# Designing a minibinder against elongation factor Ts

The target is elongation factor Ts from an Actinomycetes bacterium.

Target sequence: MIDGYSHPPANKLGVLVQVRGGSDEIARKLAMHIAASPATRWIGREDVPEDVVTAEREIYTNSDEVQSKPEQAREKIVEGMLNKRFFAEQVLVDQPWIHETSKSVGEVLGEQGAEVLEFERLQLG

Starting binder sequence: RKLVPEAESDEDGEEFLKEFGEVVVEAAKRMIEKNEDAEEDVEVYVLFIRSDGKSALFRFRYEDQ

The predicted pose of the binder on its target:
């Protein structure tokens, strides 16, 4: 028999952010964004290890999609893929802001005078 | 001195600690310690999100013992 008692939902998510500047409002929106963006691994591009970027670039370079293009166009196409499929997905400041997807997280934080120093997602339940 | 979250709402800080548990407090301590030399104007927040979508924001404050 599977345990049949029901807790109140124990799946609680805690999103911690350490922020310089900004406001309580921007901190809340940032944490909501991070909660909705489980693929986030790094704050900024400078935090991504160089060998990770190199490996990702090699994957795109060797893809059928890129190899079907003229050789002289491949580098630019790969850099576009890297920006769109890797950085914009896994680097916080490059992600589209969930509250207004025409802006990046970095653009919004800059407009609000805020900087992210650390973040952490914790499953609390 | 003890690090405690300060609620945006009227929620009791002691009751909040029971709900979050020590793991959240320890994570906040690690963040503070990692950037101990940061300029003033640095805050650590936790956004607590329930499965029903309700959320609450807290800031961490030290409380004297």
């Amino acid at each position: 028999m599977i345990d049949g008692y029901s807790h109140p939902p124990a799946n609680k998510l805690g999103v911690l952010v350490q922020v310089r500047g900004g406001s309580d409002e921007i901190a809340r929106k940032l944490a909501m964004h991070i909660a909705a963006s489980p693929a986030t691994r790094w704050i900024g591009r400078e935090d991504v290890p160089e060998d990770v970027v190199t490996a990702e670039r090699e994957i795109y370079t060797n893809s059928d999609e890129v190899q079907s293009k003229p050789e002289q166009a491949r580098e630019k196409i790969v850099e576009g893929m890297l920006n769109k499929r890797f950085f914009a997905e896994q680097v916080l400041v490059d992600q589209p802001w969930i509250h207004e997807t025409s802006k990046s997280v970095g653009e919004v934080l800059g407009e609000q005078g805020a900087e992210v120093l650390e973040f952490e997602r914790l499953q609390l339940g | 001195r003890k690090l405690v979250p300060e609620a945006e709402s009227d929620e009791d800080g002691e009751e909040f600690l029971k709900e979050f548990g020590e793991v959240v407090v320890e994570a906040a301590k690690r963040m503070i310690e990692k950037n101990e030399d940061a300029e003033e104007d640095v805050e650590v927040y936790v956004l607590f999100i329930r499965s029903d979508g309700k959320s609450a924001l807290f800031r961490f404050r030290y409380e004297d013992q």

All structures and binding effects described here come from computer prediction, and none from laboratory measurement.

## V42S

In a binder loop, Val42 rests against the target's Gln18, Arg20 and Leu117. Is serine here bad news for predicted binding?

No, it's good news, and this candidate replaces the starting design as the reference. Ser42 hydrogen-bonds to Gln18 and still touches Arg20, while the binder's Asp41 gains a salt bridge to that arginine. A small polar residue probably suits these polar neighbours better.

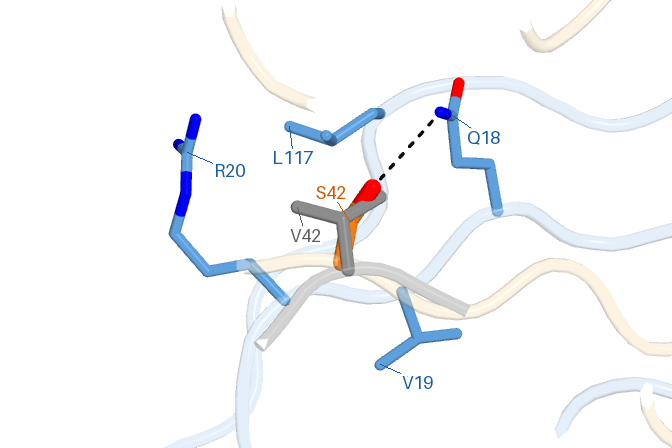
V42S beside target Gln18, Val19, Arg20 and Leu117, with the old side chain gray, the new one orange and target residues blue. The close-ups each come from a single predicted structure, whose polar contacts are dashed; only those that persist from model to model count as bonds in the text.

## E8W, A28L and R50H

The binder's Glu8 pairs with target Arg28 but lies near the like-charged Asp24. Binder Ala28 and Arg50 only graze target Leu16 and Asn11, respectively. Do these changes push predicted affinity up or down?

Down, sharply. Leu28 reaches Leu16 and His50 meets target Lys12, but Trp8 finds no steady partner. The lost salt bridge may contribute, though no single change can be blamed.

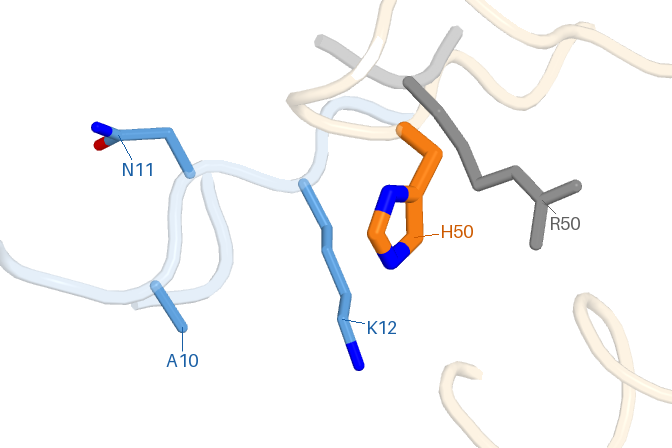
R50H with target Ala10, Asn11 and Lys12.

## E19Q

Glu19, in the binder's first helix, now just brushes target Lys12. How would you characterise the computed effect of glutamine?

Neutral: binding is essentially unaltered. Gln19 hydrogen-bonds to the target backbone at Pro9 and Asn11 and touches Ala10, perhaps gaining little over bonds to water.

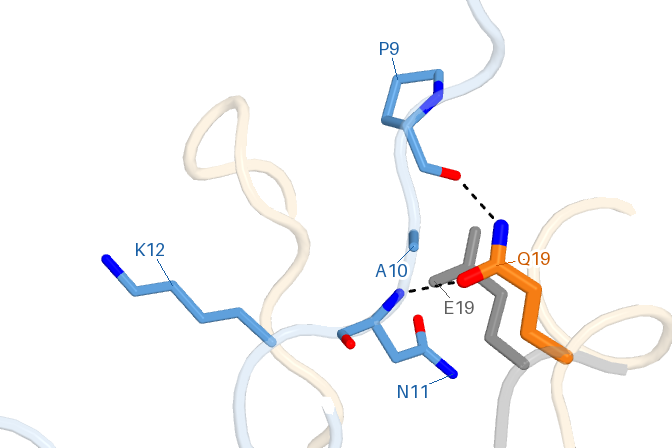
E19Q with target Pro9, Ala10, Asn11 and Lys12.

## E19Y

The same binder glutamate, at the fringe of target Lys12, becomes tyrosine. What does this do to the modelled strength of the complex?

Nothing notable. The ring lies against Lys12, but with acid, amide and aromatic faring alike, this position seems permissive.

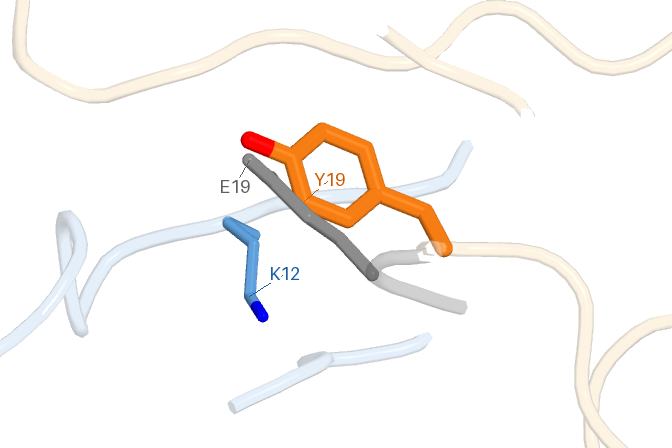
E19Y with target Lys12.

## N35Y, Y45L and L47N

Binder Asn35 hydrogen-bonds to target Gln18. On the binder strand that pairs with the target's sheet, Tyr45 contacts target Val17 and Ala27 and hydrogen-bonds to Asp24, while Leu47 nestles against target Ala31 and Met32. Are these changes bad news for predicted binding?

Yes, very bad news. Tyr35 shifts to target Leu117. The strand keeps its backbone bonds, but Leu45 retains only Ala27 among its side-chain partners, and Asn47 loses the hydrophobic contacts. Strand pairing alone is probably not enough.

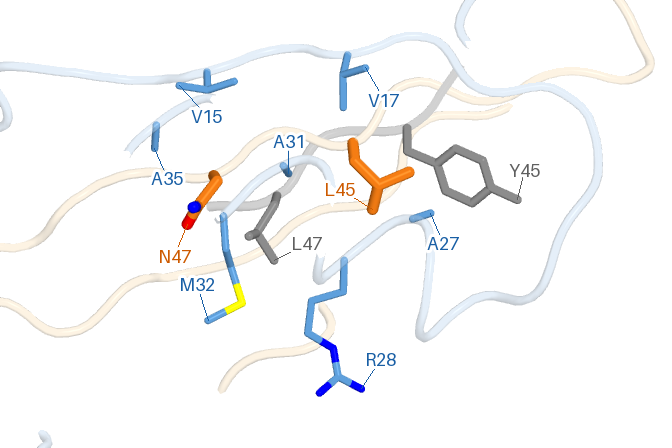
Y45L and L47N with target Val15, Val17, Ala27, Arg28, Ala31, Met32 and Ala35.

## E43D, F48Y and I49M

Binder Glu43 and Ile49 form backbone bonds with target Val19 and Leu13, respectively, and binder Phe48 skims Leu13. Which way does predicted affinity move?

Neither direction, it seems. The backbone bonds survive, Tyr48 reaches target Lys12 and Leu124, and Met49 reaches target Ala35. The added contacts bring no evident net benefit.

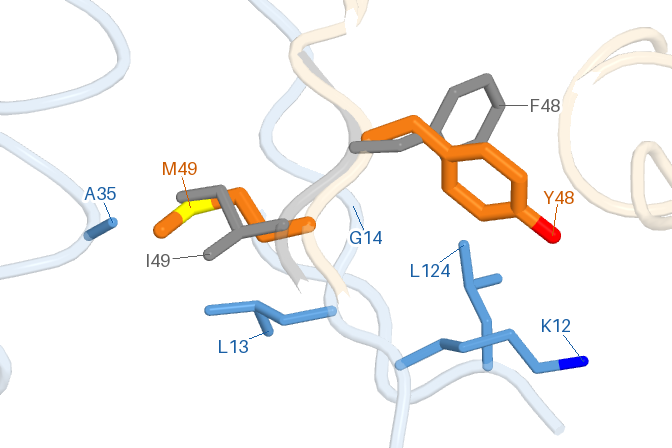
I49M and F48Y with target Lys12, Leu13, Gly14, Ala35 and Leu124.

## E43W and V44E

Binder Glu43 bonds to the backbone of target Val19, and binder Val44 leans on target Gln18. What is the computed effect of tryptophan and glutamate here?

Strongly unfavourable: binding suffers. Trp43 spreads over target Gln18, Val19, Arg20 and Leu117 but loses the backbone bond. Glu44 bonds to the backbone of target Asp24, bringing like charges together, and binder Ser42 loses its partners. The end of the strand appears to be displaced.

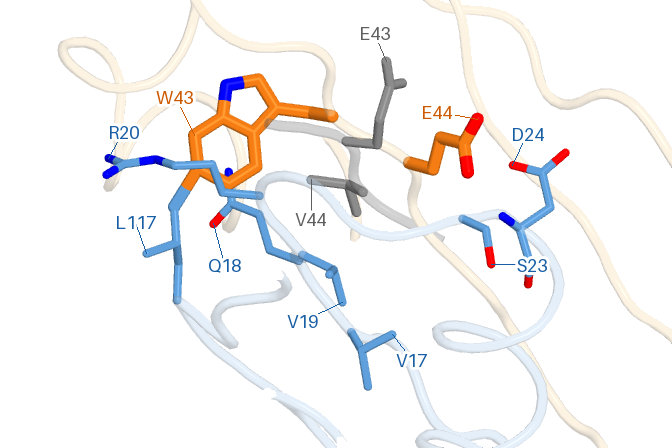
V44E and E43W with target Val17, Gln18, Val19, Arg20, Ser23, Asp24 and Leu117.

## D41H, F48Y and S55R

Binder Asp41 forms a salt bridge with target Arg20, Phe48 skims target Leu13, and Ser55 hydrogen-bonds to target Arg28. What happens to the modelled strength of the complex?

It weakens greatly. His41 loses the salt bridge, and Arg55 loses the hydrogen bond and only grazes target Met32. Tyr48 makes the same contacts as in the earlier neutral candidate, so the lost arginine partnerships are the likelier cause.

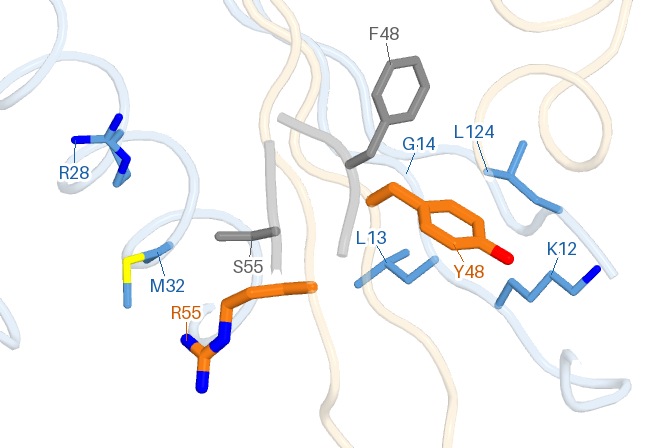
F48Y and S55R with target Lys12, Leu13, Gly14, Arg28, Met32 and Leu124.

## E43A and F48I

Again the binder sites are Glu43, backbone-bonded to target Val19, and Phe48, close to target Leu13. Are alanine and isoleucine bad news for predicted binding?

Yes, it's bad news. Ala43 keeps the backbone bond and Ile48 contacts target Lys12 and Leu124. Binder Tyr45 slips off target Val17, but the contacts offer no clear explanation.

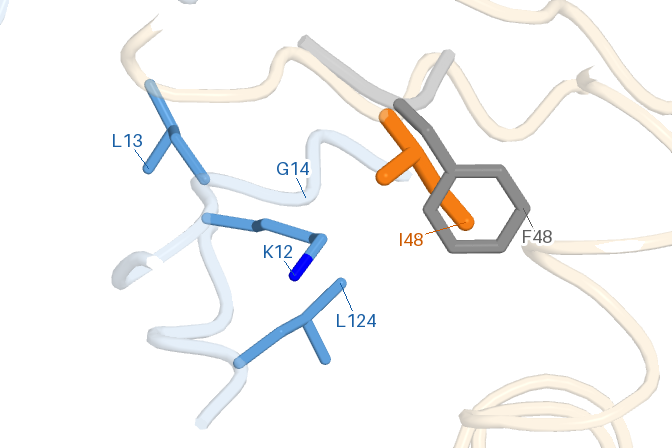
F48I with target Lys12, Leu13, Gly14 and Leu124.

## S42M

Binder Ser42 hydrogen-bonds to target Gln18 and touches Arg20. In your view, does methionine push predicted affinity up or down?

Down. Met42 lies against Gln18 and target Leu117, giving up the hydrogen bond and the Arg20 contact. Serine now outperforms both valine and methionine, suggesting a preference for a small polar side chain.

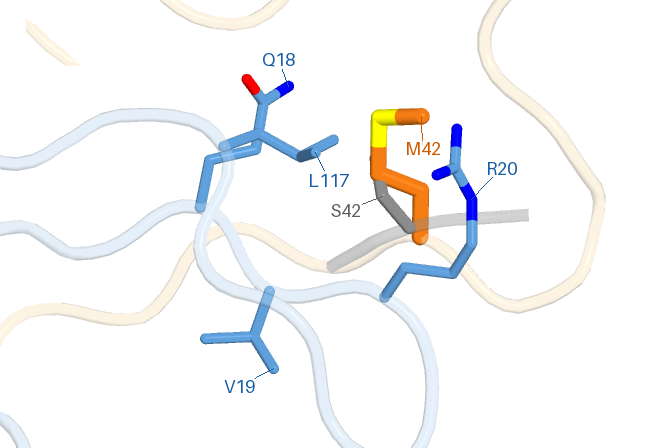
S42M with target Gln18, Val19, Arg20 and Leu117.

## V23A and D41E

Val23, in the binder's second helix, lightly touches target Leu122 and Leu124, while binder Asp41 pairs with target Arg20. How would you describe the computed effect?

Neutral. Ala23 remains marginal and Glu41 keeps the salt bridge, so little of importance seems to change.

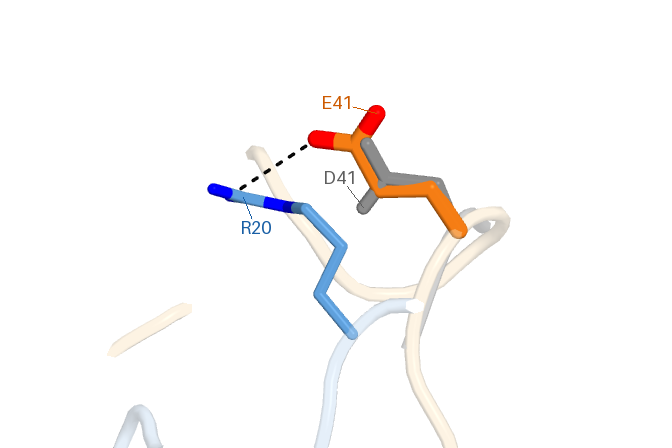
D41E with target Arg20.

## F20Y, R30N and L57W

Binder Phe20 has no steady partner in the reference, Arg30 forms a salt bridge with target Glu120, and Leu57 sits against target Asp24 and Arg28. What do these changes do to the modelled strength of the complex?

Nothing notable. Tyr20 touches target Lys12 and Leu124 and bonds to the backbone of Gly125. Trp57 covers target Ala27, Arg28 and Ala31, but Asn30 loses the salt bridge. Gains and losses may cancel.

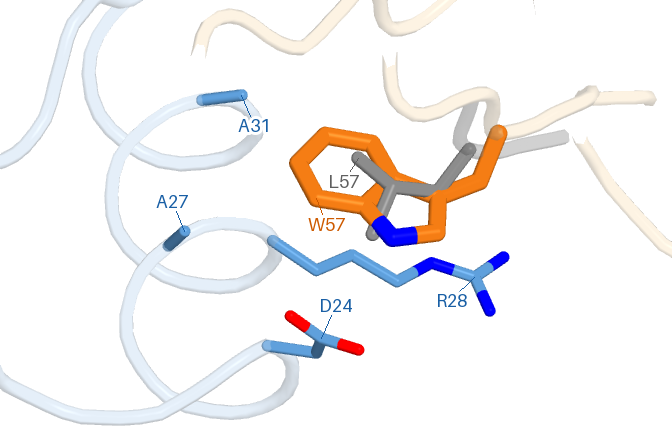
L57W with target Asp24, Ala27, Arg28 and Ala31.

## M31G

From the binder's second helix, Met31 stretches across target Leu16, Val17, Gln18, Glu118 and Phe119. Is glycine bad news for predicted binding?

Yes, and by a wide margin. Gly31 hardly reaches Leu16 and Gln18, and binder Ala27 also loses Leu16. Removing the side chain probably leaves a gap over the target's sheet, and glycine may loosen the helix too.

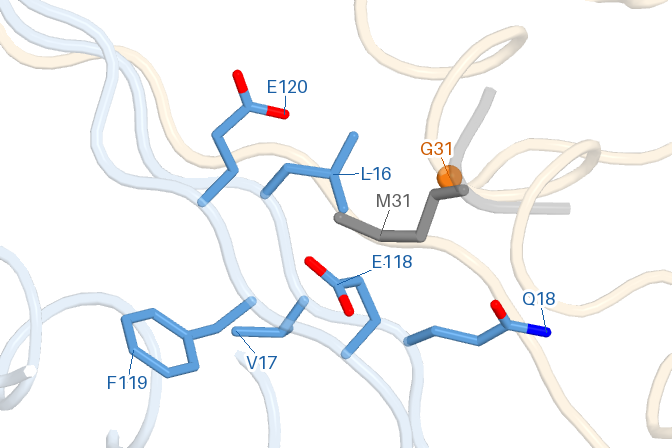
M31G with target Leu16, Val17, Gln18, Glu118, Phe119 and Glu120.

## I32F, D41E and L57F

Binder Ile32 grazes target Gln18, Asp41 pairs with target Arg20, and Leu57 contacts target Asp24 and Arg28. Does predicted affinity go up or down?

Up, and this candidate becomes the reference. Phe57 lies against Ala27 and Arg28 on the target's helix, Glu41 keeps the salt bridge, and Phe32 remains peripheral. A flat ring may suit that helix surface, although Phe32 could also help indirectly.

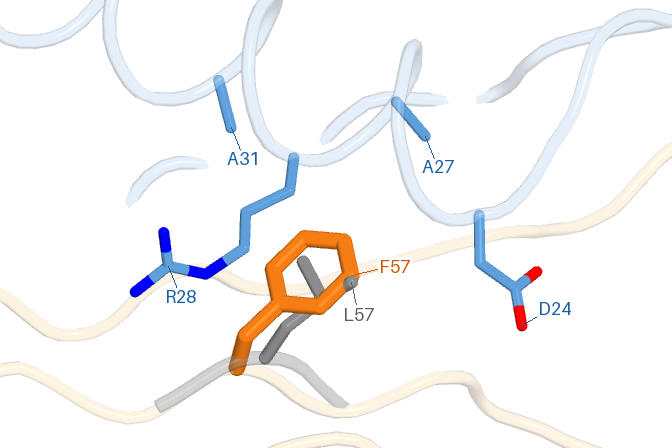
L57F with target Asp24, Ala27, Arg28 and Ala31.

## E41D

Binder Glu41, paired with target Arg20, returns to aspartate. What is the computed effect on binding?

Neutral, so Glu41 stays. Either acid makes the salt bridge, which suggests that the preceding gain came from one or both phenylalanines.

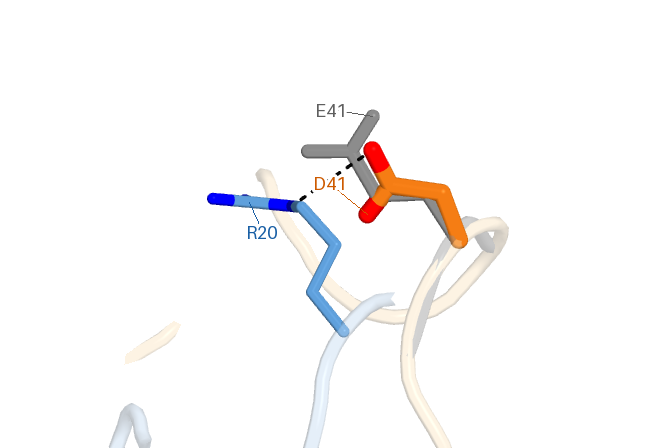
E41D with target Arg20.

## E8L and E43P

Binder Glu8 has now lost its salt bridge to target Arg28 but remains near the acidic Asp24. Binder Glu43 bonds to the backbone of target Val19. What do leucine and proline do to the modelled strength of the complex?

They strengthen it, giving a new reference. Leu8 touches Asp24 without charge repulsion, and Pro43 keeps the Val19 bond. Binder Glu41 gains a backbone bond with target Gly21, and Ser42 now bonds to target Gln18 through backbone. Relieved repulsion, a stiffer loop or both could be responsible.

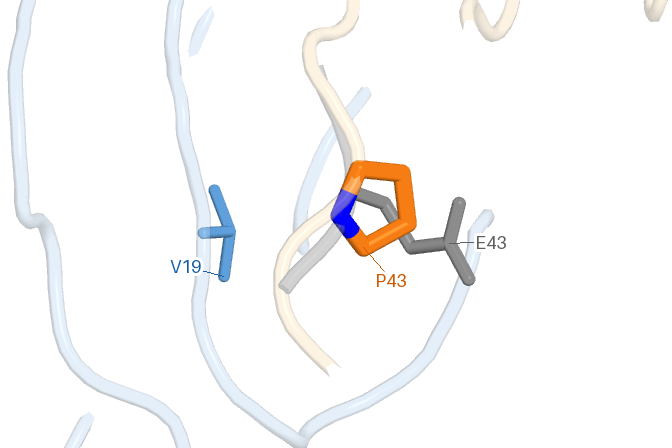
E43P with target Val19.

## A38V

Ala38, in a binder loop, sits at the edge of target Arg20 and Leu117. Is valine bad news for predicted binding?

No, neither good nor bad, so alanine stays. Val38 reaches Arg20, but this peripheral contact seems to add little.

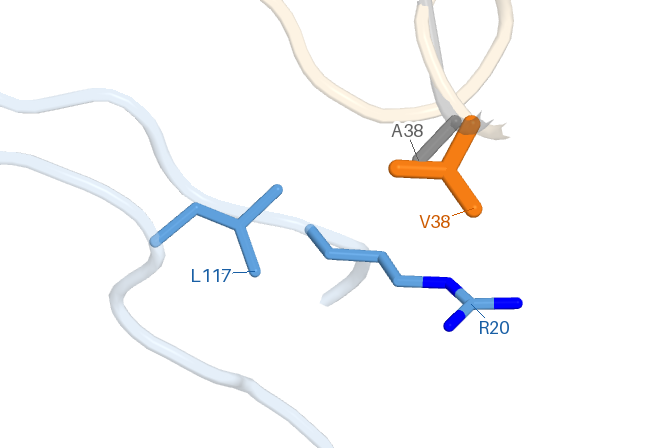
A38V with target Arg20 and Leu117.

## The final design

The best design carries E8L, I32F, D41E, V42S, E43P and L57F. It is predicted to bind far better than the starting design, with a confidently modelled interface.

Final sequence: RKLVPEALSDEDGEEFLKEFGEVVVEAAKRMFEKNEDAEEESPVYVLFIRSDGKSAFFRFRYEDQ

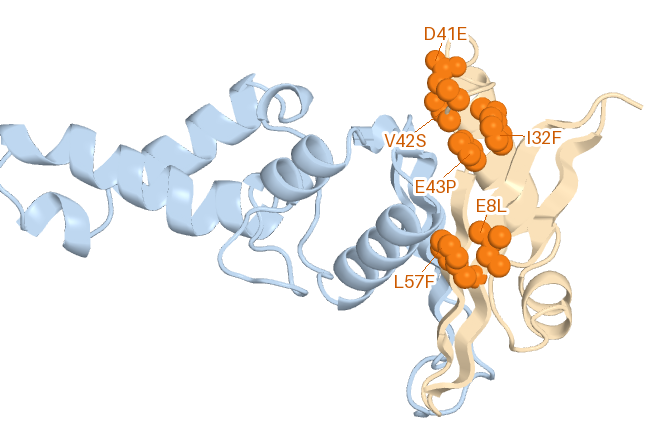
The final complex, with the target pale blue, the binder pale orange and side chains that differ from the start as orange spheres.

## What this target wants

The predictions favor a binder strand that extends the target's sheet, with binder positions 43, 45, 47 and 49 backbone-bonded to target Val19, Val17, Val15 and Leu13. Substantial hydrophobic side chains flank this pairing. Binder Met31 covers the sheet around target Leu16, while binder Tyr45, Leu47 and Phe57 face the target's helix from Asp24 to Met32.

In the binder loop, they favor either acid at 41 for target Arg20 and a small polar residue at 42 beside target Gln18. Proline at 43 and leucine at 8 are favored together, but neither was tried alone. Binder positions 19 and 38 look tolerant.

The clearest things to avoid are stripping the side chain from binder position 31 and placing a hydrophobic one at 42. Combined changes also argue against a polar residue at 47, bulk at 43, extra negative charge near target Asp24, and abandoning the target's arginines. Added contacts alone often leave predicted binding no better.